The binder covers a surface of a bacterial RidA family protein that is made mostly of loops. One loop is rich in glycine and proline, a second carries lysine and aspartate, and a third runs from small side chains into a pair of arginines and an aspartate.

Target sequence: MPRTRRRAPASPAISTARIFSSNSSSPPAATGENEHMDIVKLGRVTRPGGPNIALGAATSELVSVCLTAPDKSGTLAEQTIGILDVIESHFKTVGSSRAKLLMVQVWLAEISQFAEFRDAWNTWIEGHEPPALSVVTGTTARRDCLVEIRAYAAP

Starting minibinder, 69 residues: MKMYQIVLSEARITDGEGKSTALLVLDDDINPITLEEAEQEKQLDIEYLKEKFPGSSVTIEFGLVEVEV

Here is the predicted structure of the unmutated complex.
């Protein structure tokens, strides 16, 4: 009976997130009358040696952002809050916030830090209806990158 | 003295059968460092990855951007 209990390979904690690189003077998205879906990019980044990316994107129905901590010298809790605050700042450019979260995916470098993640998360989400949450492990290229977070919300 | 930020880390991990994979961190680390400190960080990250992947060889390349102050 060869049924394995594999999670999808916790593959790749490869982070695609970028900080800063906001070209936005204002969020566009108000009209949406075009037959093509309007997609707003959040935090476009081009860097030598890396893929061209955006940190996130939004349509009239969904916004997503993914990144690691801007300050990797922090504790797991500090990195967690730092990421979540940056994600929320991007959400706010399109009328979203933590109150509109739908799903959050978390990769932890070490599962032994789950309780520290939980406590930081519970503090940060306090007073709001929580989203779906998935926490798994993943290895990154940097020893001090303790956590990566991807979030989805409604605009 | 010139200071830099790491804005990319690419690790290449090659196992004993010669199969390679890559791990990437694609976002900024705001902490400014010298080139000598960047080399020290690279060696620490290599040791960390060797512990995670015993028996593998590891190379790392950083993307660096010069910053003021």
């Amino acid at each position: 009976m060869p049924r394995t209990r594999r999670r999808a390979p916790a593959s790749p904690a490869i982070s695609t997130a970028r900080i800063f690189s906001s070209n936005s003077s204002s969020p566009p998205a108000a009209t949406g009358e075009n037959e093509h879906m309007d997609i707003v990019k959040l935090g476009r980044v081009t860097r030598p040696g890396g893929p061209n990316i955006a940190l996130g994107a939004a349509t009239s129905e969904l916004v997503s952002v993914c990144l690691t901590a801007p300050d990797k010298s922090g504790t797991l809790a500090e990195q967690t809050i730092g990421i979540l605050d940056v994600i929320e700042s991007h959400f706010k450019t399109v009328g979203s916030s933590r109150a509109k979260l739908l799903m959050v995916q978390v990769w932890l470098a070490e599962i032994s830090q789950f309780a520290e993640f939980r406590d930081a998360w519970n503090t940060w989400i306090e007073g709001h209806e929580p989203p779906a949450l998935s926490v798994v492990t993943g290895t990154t290229a940097r020893r001090d990158c303790l956590v990566e977070i991807r979030a989805y919300a409604a605009p | 003295m010139k200071m830099y930020q790491i804005v990319l880390s690419e690790a290449r991990i090659t196992d004993g059968e010669g199969k390679s994979t890559a791990l990437l961190v694609l976002d900024d680390d705001i902490n400014p460092i010298t080139l000598e400190e960047a080399e020290q960080e690279k060696q620490l990250d290599i040791e960390y990855l060797k512990e995670k992947f015993p028996g593998s060889s590891v190379t790392i390349e950083f993307g660096l951007v010069e910053v003021e102050v």

All structures and outcomes here are predictions, with no measurements behind them. At the start, the binder's first two strands lie against target Arg47 to Gly50 and Thr139 to Arg142. The following binder loop meets target Thr68 to Lys72, and the helix faces target Arg142, Arg143 and Glu110. Each candidate is built on the running best, initially this design, and compared with it.

D28E is predicted to tighten the binder's hold on the target. In the binder loop, Asp28 forms a salt bridge with target Arg47 and a backbone hydrogen bond to target Lys72. The longer Glu28 keeps the charge but only grazes these residues and target Ala69 and Pro70, so the contacts do not explain the gain. The edit is carried forward.

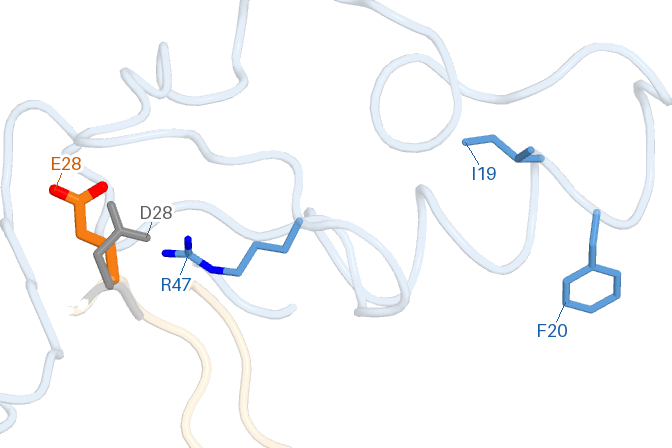
D28E near target Ile19, Phe20 and Arg47, with the old side chain gray, the new one orange and target residues blue. Throughout, dashed lines are the polar contacts of just the one model drawn; the text counts only contacts that most of the models share.

The combination of L8W, D27T, Y48N and F62Y is expected to favor complex formation. On the first strand, Trp8 keeps leucine's contact with target Gly49 and Gly50, adds Arg47 and hydrogen bonds to the Pro48 backbone. Glycines leave backbone exposed, which plausibly suits a flat ring. Binder Thr27 gives up a salt bridge to target Lys72, but keeps the hydrogen bonds to Thr68 and reaches Pro70. Binder Asn48 rests on target Arg143 as tyrosine did, and Tyr62 on the third strand newly meets target Arg142, while binder Asp45 loses its salt bridge to Arg143. All four edits are kept, with no way to credit one alone.

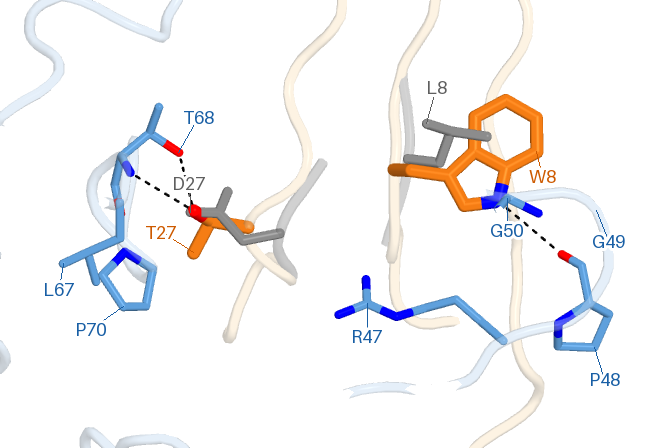
D27T and L8W with target Arg47 to Gly50, Leu67, Thr68 and Pro70, the old binder laid onto the new pose.

The candidate with L23R, P32Q, L49Y and F53V is a large predicted regression from the running best. Binder Arg23, on the second strand, adds a hydrogen bond to the target Thr139 backbone. Binder Gln32 reaches target Arg6 and Ala8, and binder Tyr49 bonds to backbone around target Arg142, while Val53 drops a faint contact with target Thr139. Despite the new bonds, binder Val25 and Asp45 stop packing against Arg142, perhaps because the larger side chains disturb the fit.

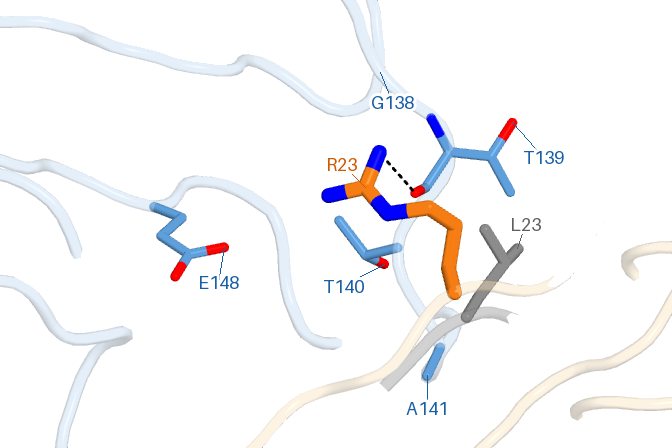
L23R with target Gly138 to Ala141 and Glu148.

Variant L49G gives a large loss of predicted affinity. Leu49 in the binder helix only brushes target Thr139 to Ala141, yet with glycine the binder shifts, and its Val7 and Leu26 lose contacts with target Arg47. Leucine may support the binder's own fold, whereas glycine removes packing and tends to destabilize helices.

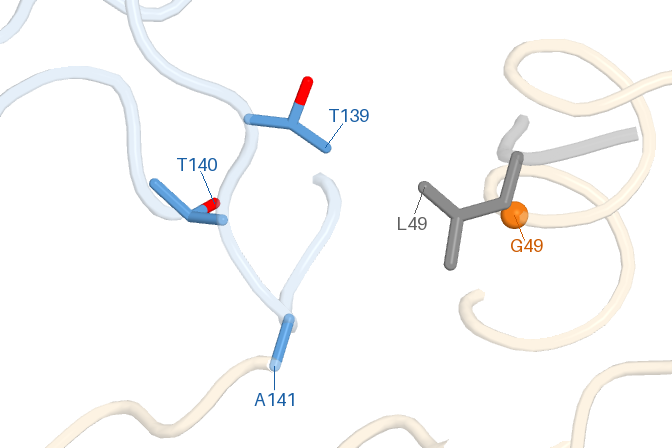
L49G with target Thr139, Thr140 and Ala141.

If the binder undergoes N31W, its complex is expected to form less readily. Asn31 in the binder loop hydrogen bonds to target Asp71 and the Ala8 backbone. Tryptophan keeps a bond to Asp71 and spreads over the target's N-terminal segment, but loses the bond to Ala8. That segment looks flexible from its sequence, so covering it may bring little.

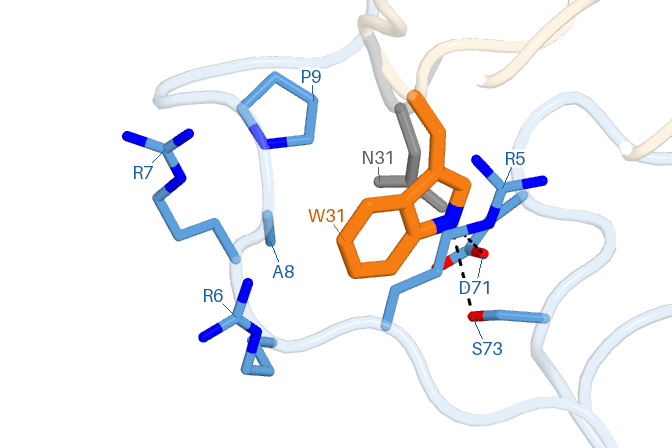
N31W with target Arg5 to Pro9, Asp71 and Ser73.

Together, I6S, E10D, Q40S and K52Q leave the modelled hold much looser. Gln52 in the helix loses lysine's salt bridge with target Glu110, binder Asp10 and Ser40 lose marginal contacts, and binder Ser6 gains a hydrogen bond to target Arg142. The binder also moves. Either the missing charge pair or the loss of a hydrophobic strand residue could be responsible.

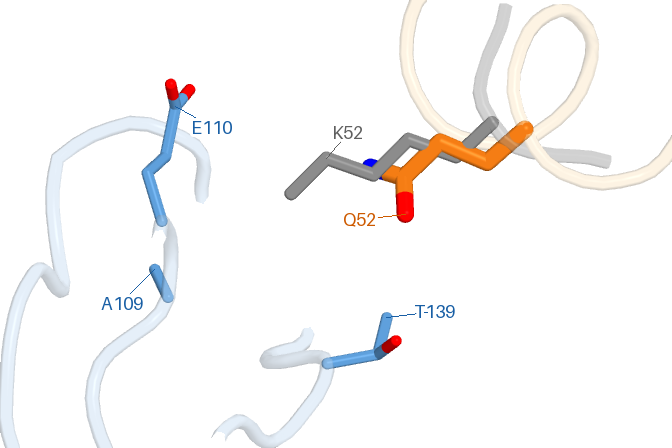
K52Q with target Ala109, Glu110 and Thr139.

N48P is predicted to disfavor complex formation. Binder Asn48 lies against target Arg143, which proline scarcely reaches. The binder resettles, and its Val7 and Trp8 lose hydrogen bonds to target Arg47 and Pro48. Proline lacks the amide hydrogen that a helix uses, so a local distortion may spread across the interface.

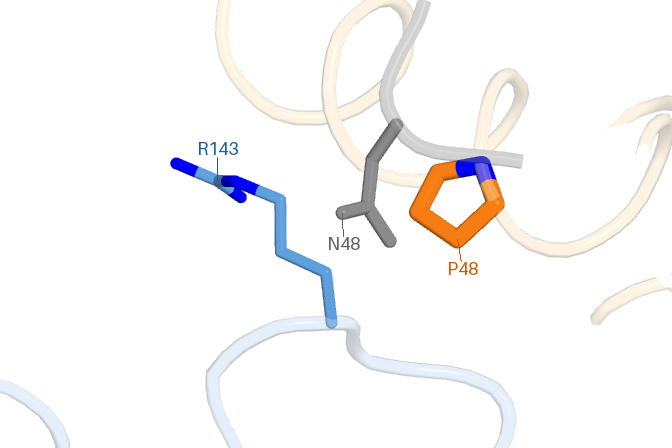
N48P with target Arg143.

With V7I, W8F, S9V and T27D, the candidate is a computed step back from the running best. Binder Ile7 behaves like valine at target Arg47. Binder Phe8 still covers the target glycines but lacks an indole NH to offer target Pro48, and Val9 gives up serine's hydrogen bond to target Arg142. Binder Asp27 regains the salt bridge to target Lys72 while leaving Leu67 and Pro70. The lost hydrogen bonds are a plausible cause, though not an isolated one.

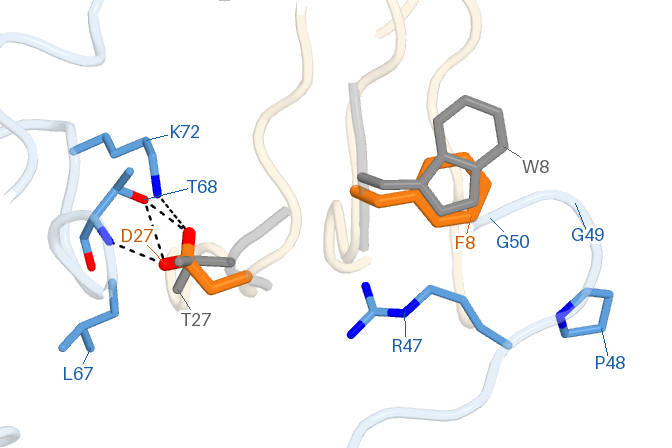
T27D and W8F with target Arg47 to Gly50, Leu67, Thr68 and Lys72.

Variant L26F lowers predicted affinity. Leu26 in the binder loop sits against target Pro51 and Ile53, its backbone bonded to target Arg47. Phenylalanine retains only Ile53 of these, and its backbone bonds to target Thr68 as the binder shifts. The rigid ring may fit this spot poorly.

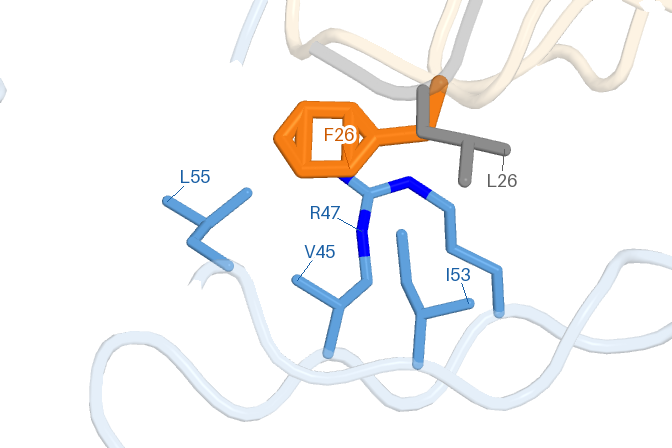
L26F with target Val45, Arg47, Ile53 and Leu55, the old binder laid onto the new pose.

If the binder takes E10L, L23N, T27H and Y62D, the complex is predicted to form far less readily. No reliable placement emerges, so the new contacts are unknown. Binder Glu10 was peripheral, but Leu23 lay on target Thr139 and Thr140, Thr27 bonded to target Thr68, and Tyr62 met target Arg142. Changing them together may remove too much support.

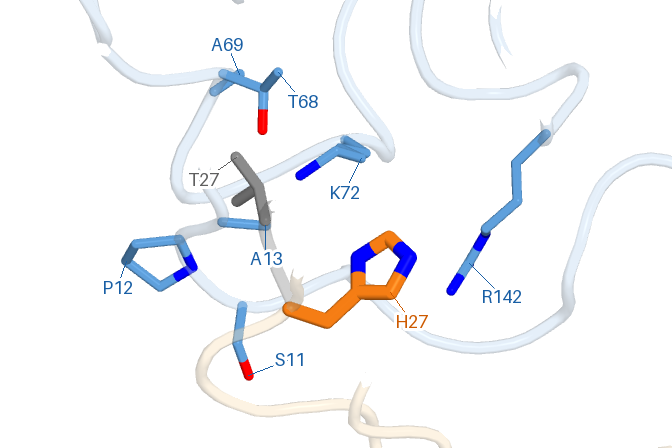
T27H with target Ser11 to Ala13, Thr68, Ala69, Lys72 and Arg142.

K52R leaves the predicted hold about as it was. Binder Arg52 preserves the salt bridge to target Glu110 and adds hydrogen bonds to target Thr139 and the Ala109 backbone, with a change in pose. The shared positive charge may matter more than the extra bonds. Lysine is retained.

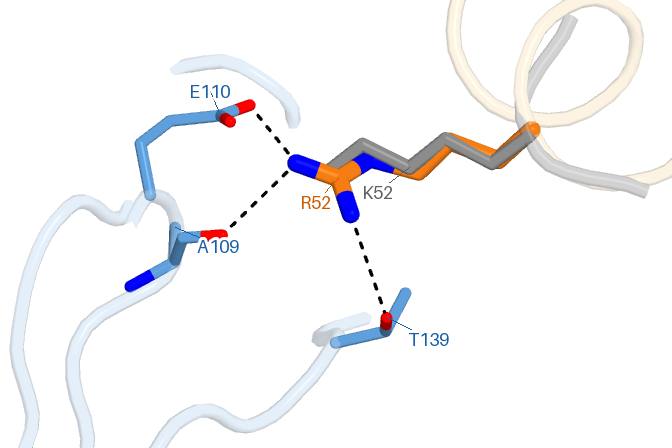
K52R with target Ala109, Glu110 and Thr139.

E37D is expected to leave complex formation essentially unaffected. Glu37 in the binder helix pairs with target Arg3, whereas the shorter aspartate finds no lasting partner. This salt bridge to the target's N-terminal segment appears dispensable, and the edit is not adopted.

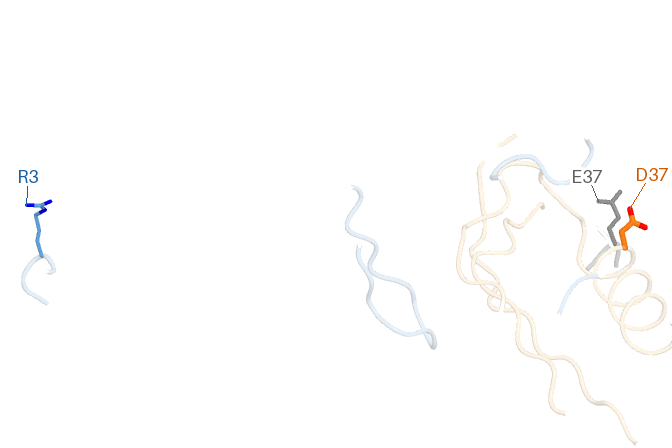
E37D with target Arg3.

The candidate carrying L23I, I30P, L44T and L49I falls far behind the running best in prediction. Its position on the target is uncertain. Before the edits, binder Ile30 shares a backbone hydrogen bond with target Pro70, Leu44 lies on target Arg143, and Leu23 and Leu49 face target Thr139 and Thr140. Proline may distort the loop, and β-branched residues at 44 and 49 may weaken the helix.

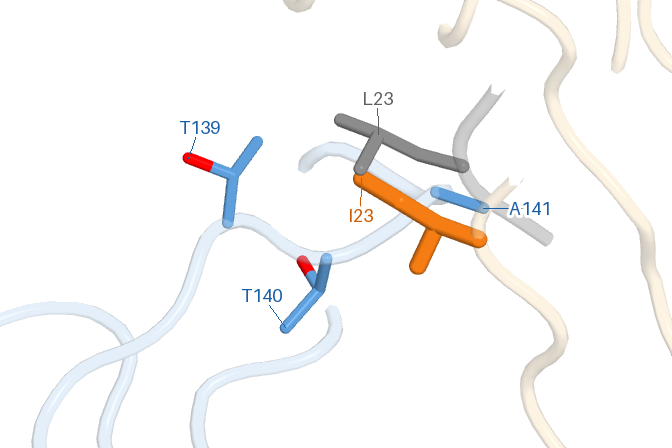
L23I with target Thr139, Thr140 and Ala141.

The variant with I30V, N31A, E41D and D45F shows a steep drop in predicted affinity. It too cannot be placed with confidence. Binder Ala31 lacks the amide that bonded to target Asp71, and Phe45 lacks the carboxylate that paired with target Arg142. These losses seem more serious than the shortening at 30 and 41, but the effects cannot be separated.

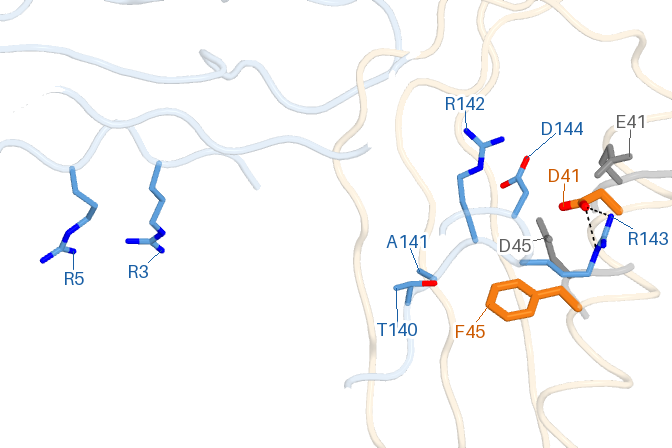
D45F and E41D with target Arg3, Arg5 and Thr140 to Asp144.

If the binder undergoes F53S, its complex is expected to form about as readily. Phe53, in the loop after the helix, only skims target Thr139, and serine makes no persistent contact. The ring seems to contribute little, and the running best is unchanged.

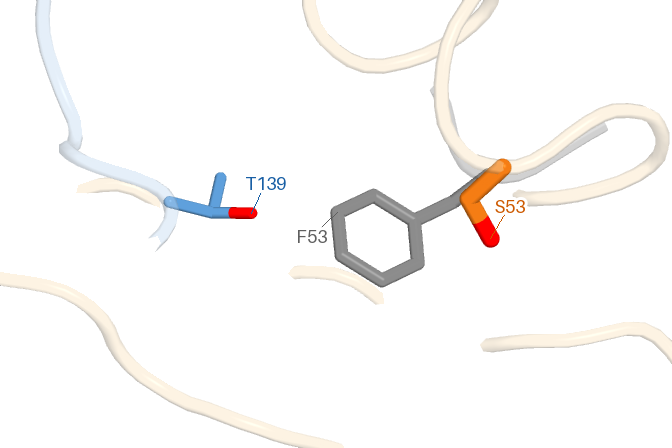
F53S with target Thr139.

E41R leaves the modelled hold on the target tighter. Glu41 in the binder helix forms salt bridges with target Arg3 and Arg143 but sits near the like charge of target Asp144. Arginine gives up those bridges and pairs with Asp144, although it now lies near target Arg142. Turning repulsion at Asp144 into attraction apparently outweighs these costs. This candidate becomes the running best.

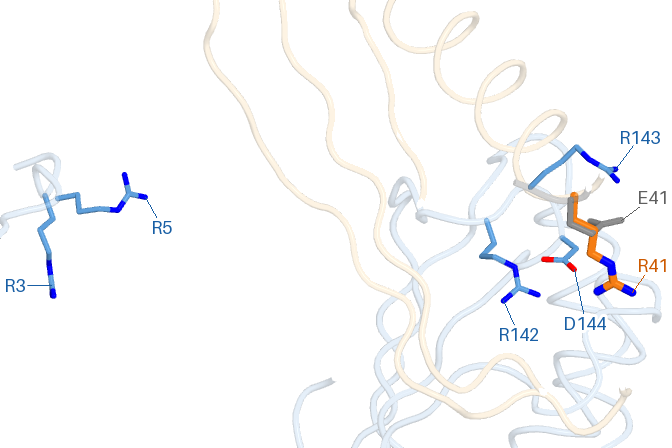
E41R with target Arg3, Arg5, Arg142, Arg143 and Asp144.

L26M is computed to disfavor complex formation. Binder Met26 keeps leucine's backbone bond to target Arg47 and its contact with Pro51, and also touches target Ile53. The contacts do not account for the loss, though ordering a more flexible side chain may carry a cost.

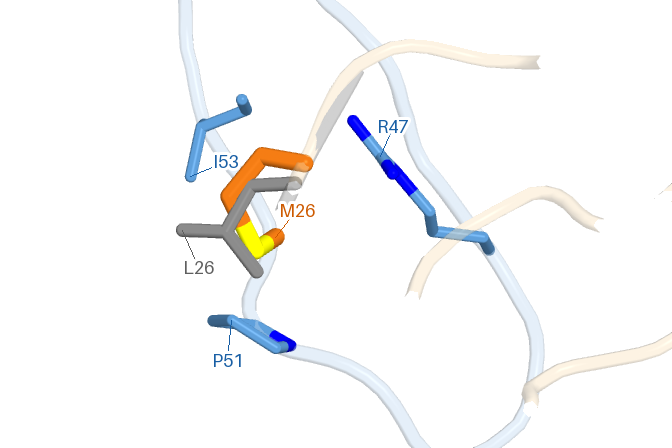
L26M with target Arg47, Pro51 and Ile53.

V7S brings no clear predicted change from the running best. Binder Ser7 keeps the backbone bond to target Arg47 and replaces valine's packing there with a hydrogen bond. Binder Ser9 and Tyr62 lose interactions with target Arg142, and binder Val65 leaves target Pro48. Gains and losses may cancel, and valine stays.

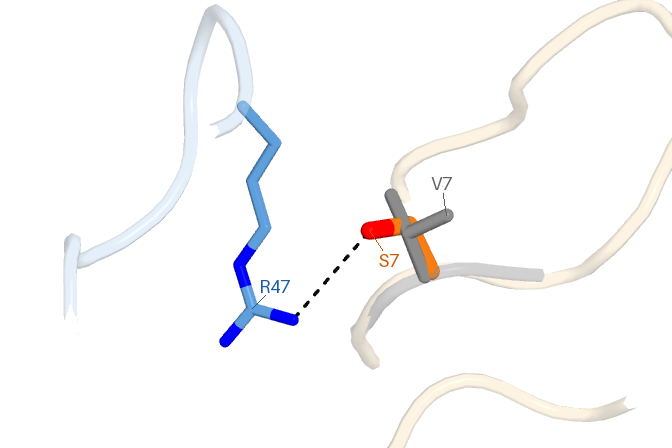
V7S with target Arg47.

The best design overall carries L8W, D27T, D28E, E41R, Y48N and F62Y. It is predicted to bind far better than the starting design, with a confidently modelled interface.

Final sequence: MKMYQIVWSEARITDGEGKSTALLVLTEDINPITLEEAEQRKQLDIENLKEKFPGSSVTIEYGLVEVEV

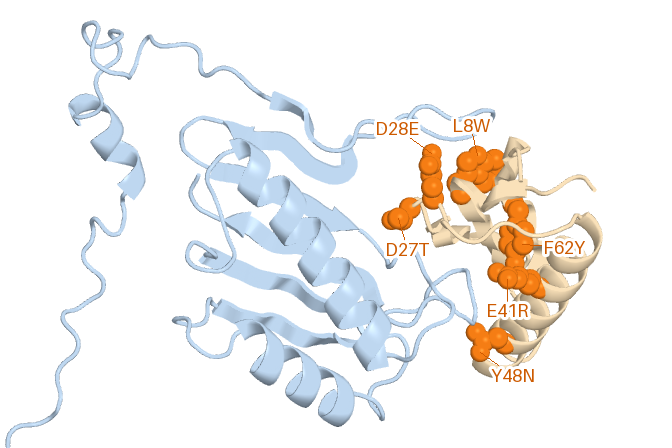
The final complex, with the target pale blue, the binder pale orange and side chains that differ from the start as orange spheres.

The predictions favor a binder that engages all three target loops. Along its first strand, that means a backbone bond from position 7 (valine or serine) to target Arg47, tryptophan at 8 over target Pro48 to Gly50, and serine at 9 bonding to target Arg142. In the binder loop, they favor leucine at 26 against target Pro51, threonine at 27 on target Thr68, glutamate at 28, isoleucine at 30 along target Pro70, and asparagine at 31 beside target Asp71. Binder Leu23 and Val25 supply hydrophobic packing along target Thr139 to Arg142. In the helix, the favored charges follow the local pattern: arginine at 41 for target Asp144, aspartate at 45 beside target Arg142, and lysine or arginine at 52 for target Glu110. The preferences at 8, 9, 23, 27, 30 and 45, and the need for charge at 52, rest on combined edits, and position 25 is untested.

The predictions argue against glycine at 49 or proline at 48 in the helix, phenylalanine or methionine at 26, and tryptophan at 31. Extra contacts alone, especially with the target's N-terminal segment, are a poor guide, and a residue that hardly meets the target, such as binder Leu49, may still be needed to keep the interface in place.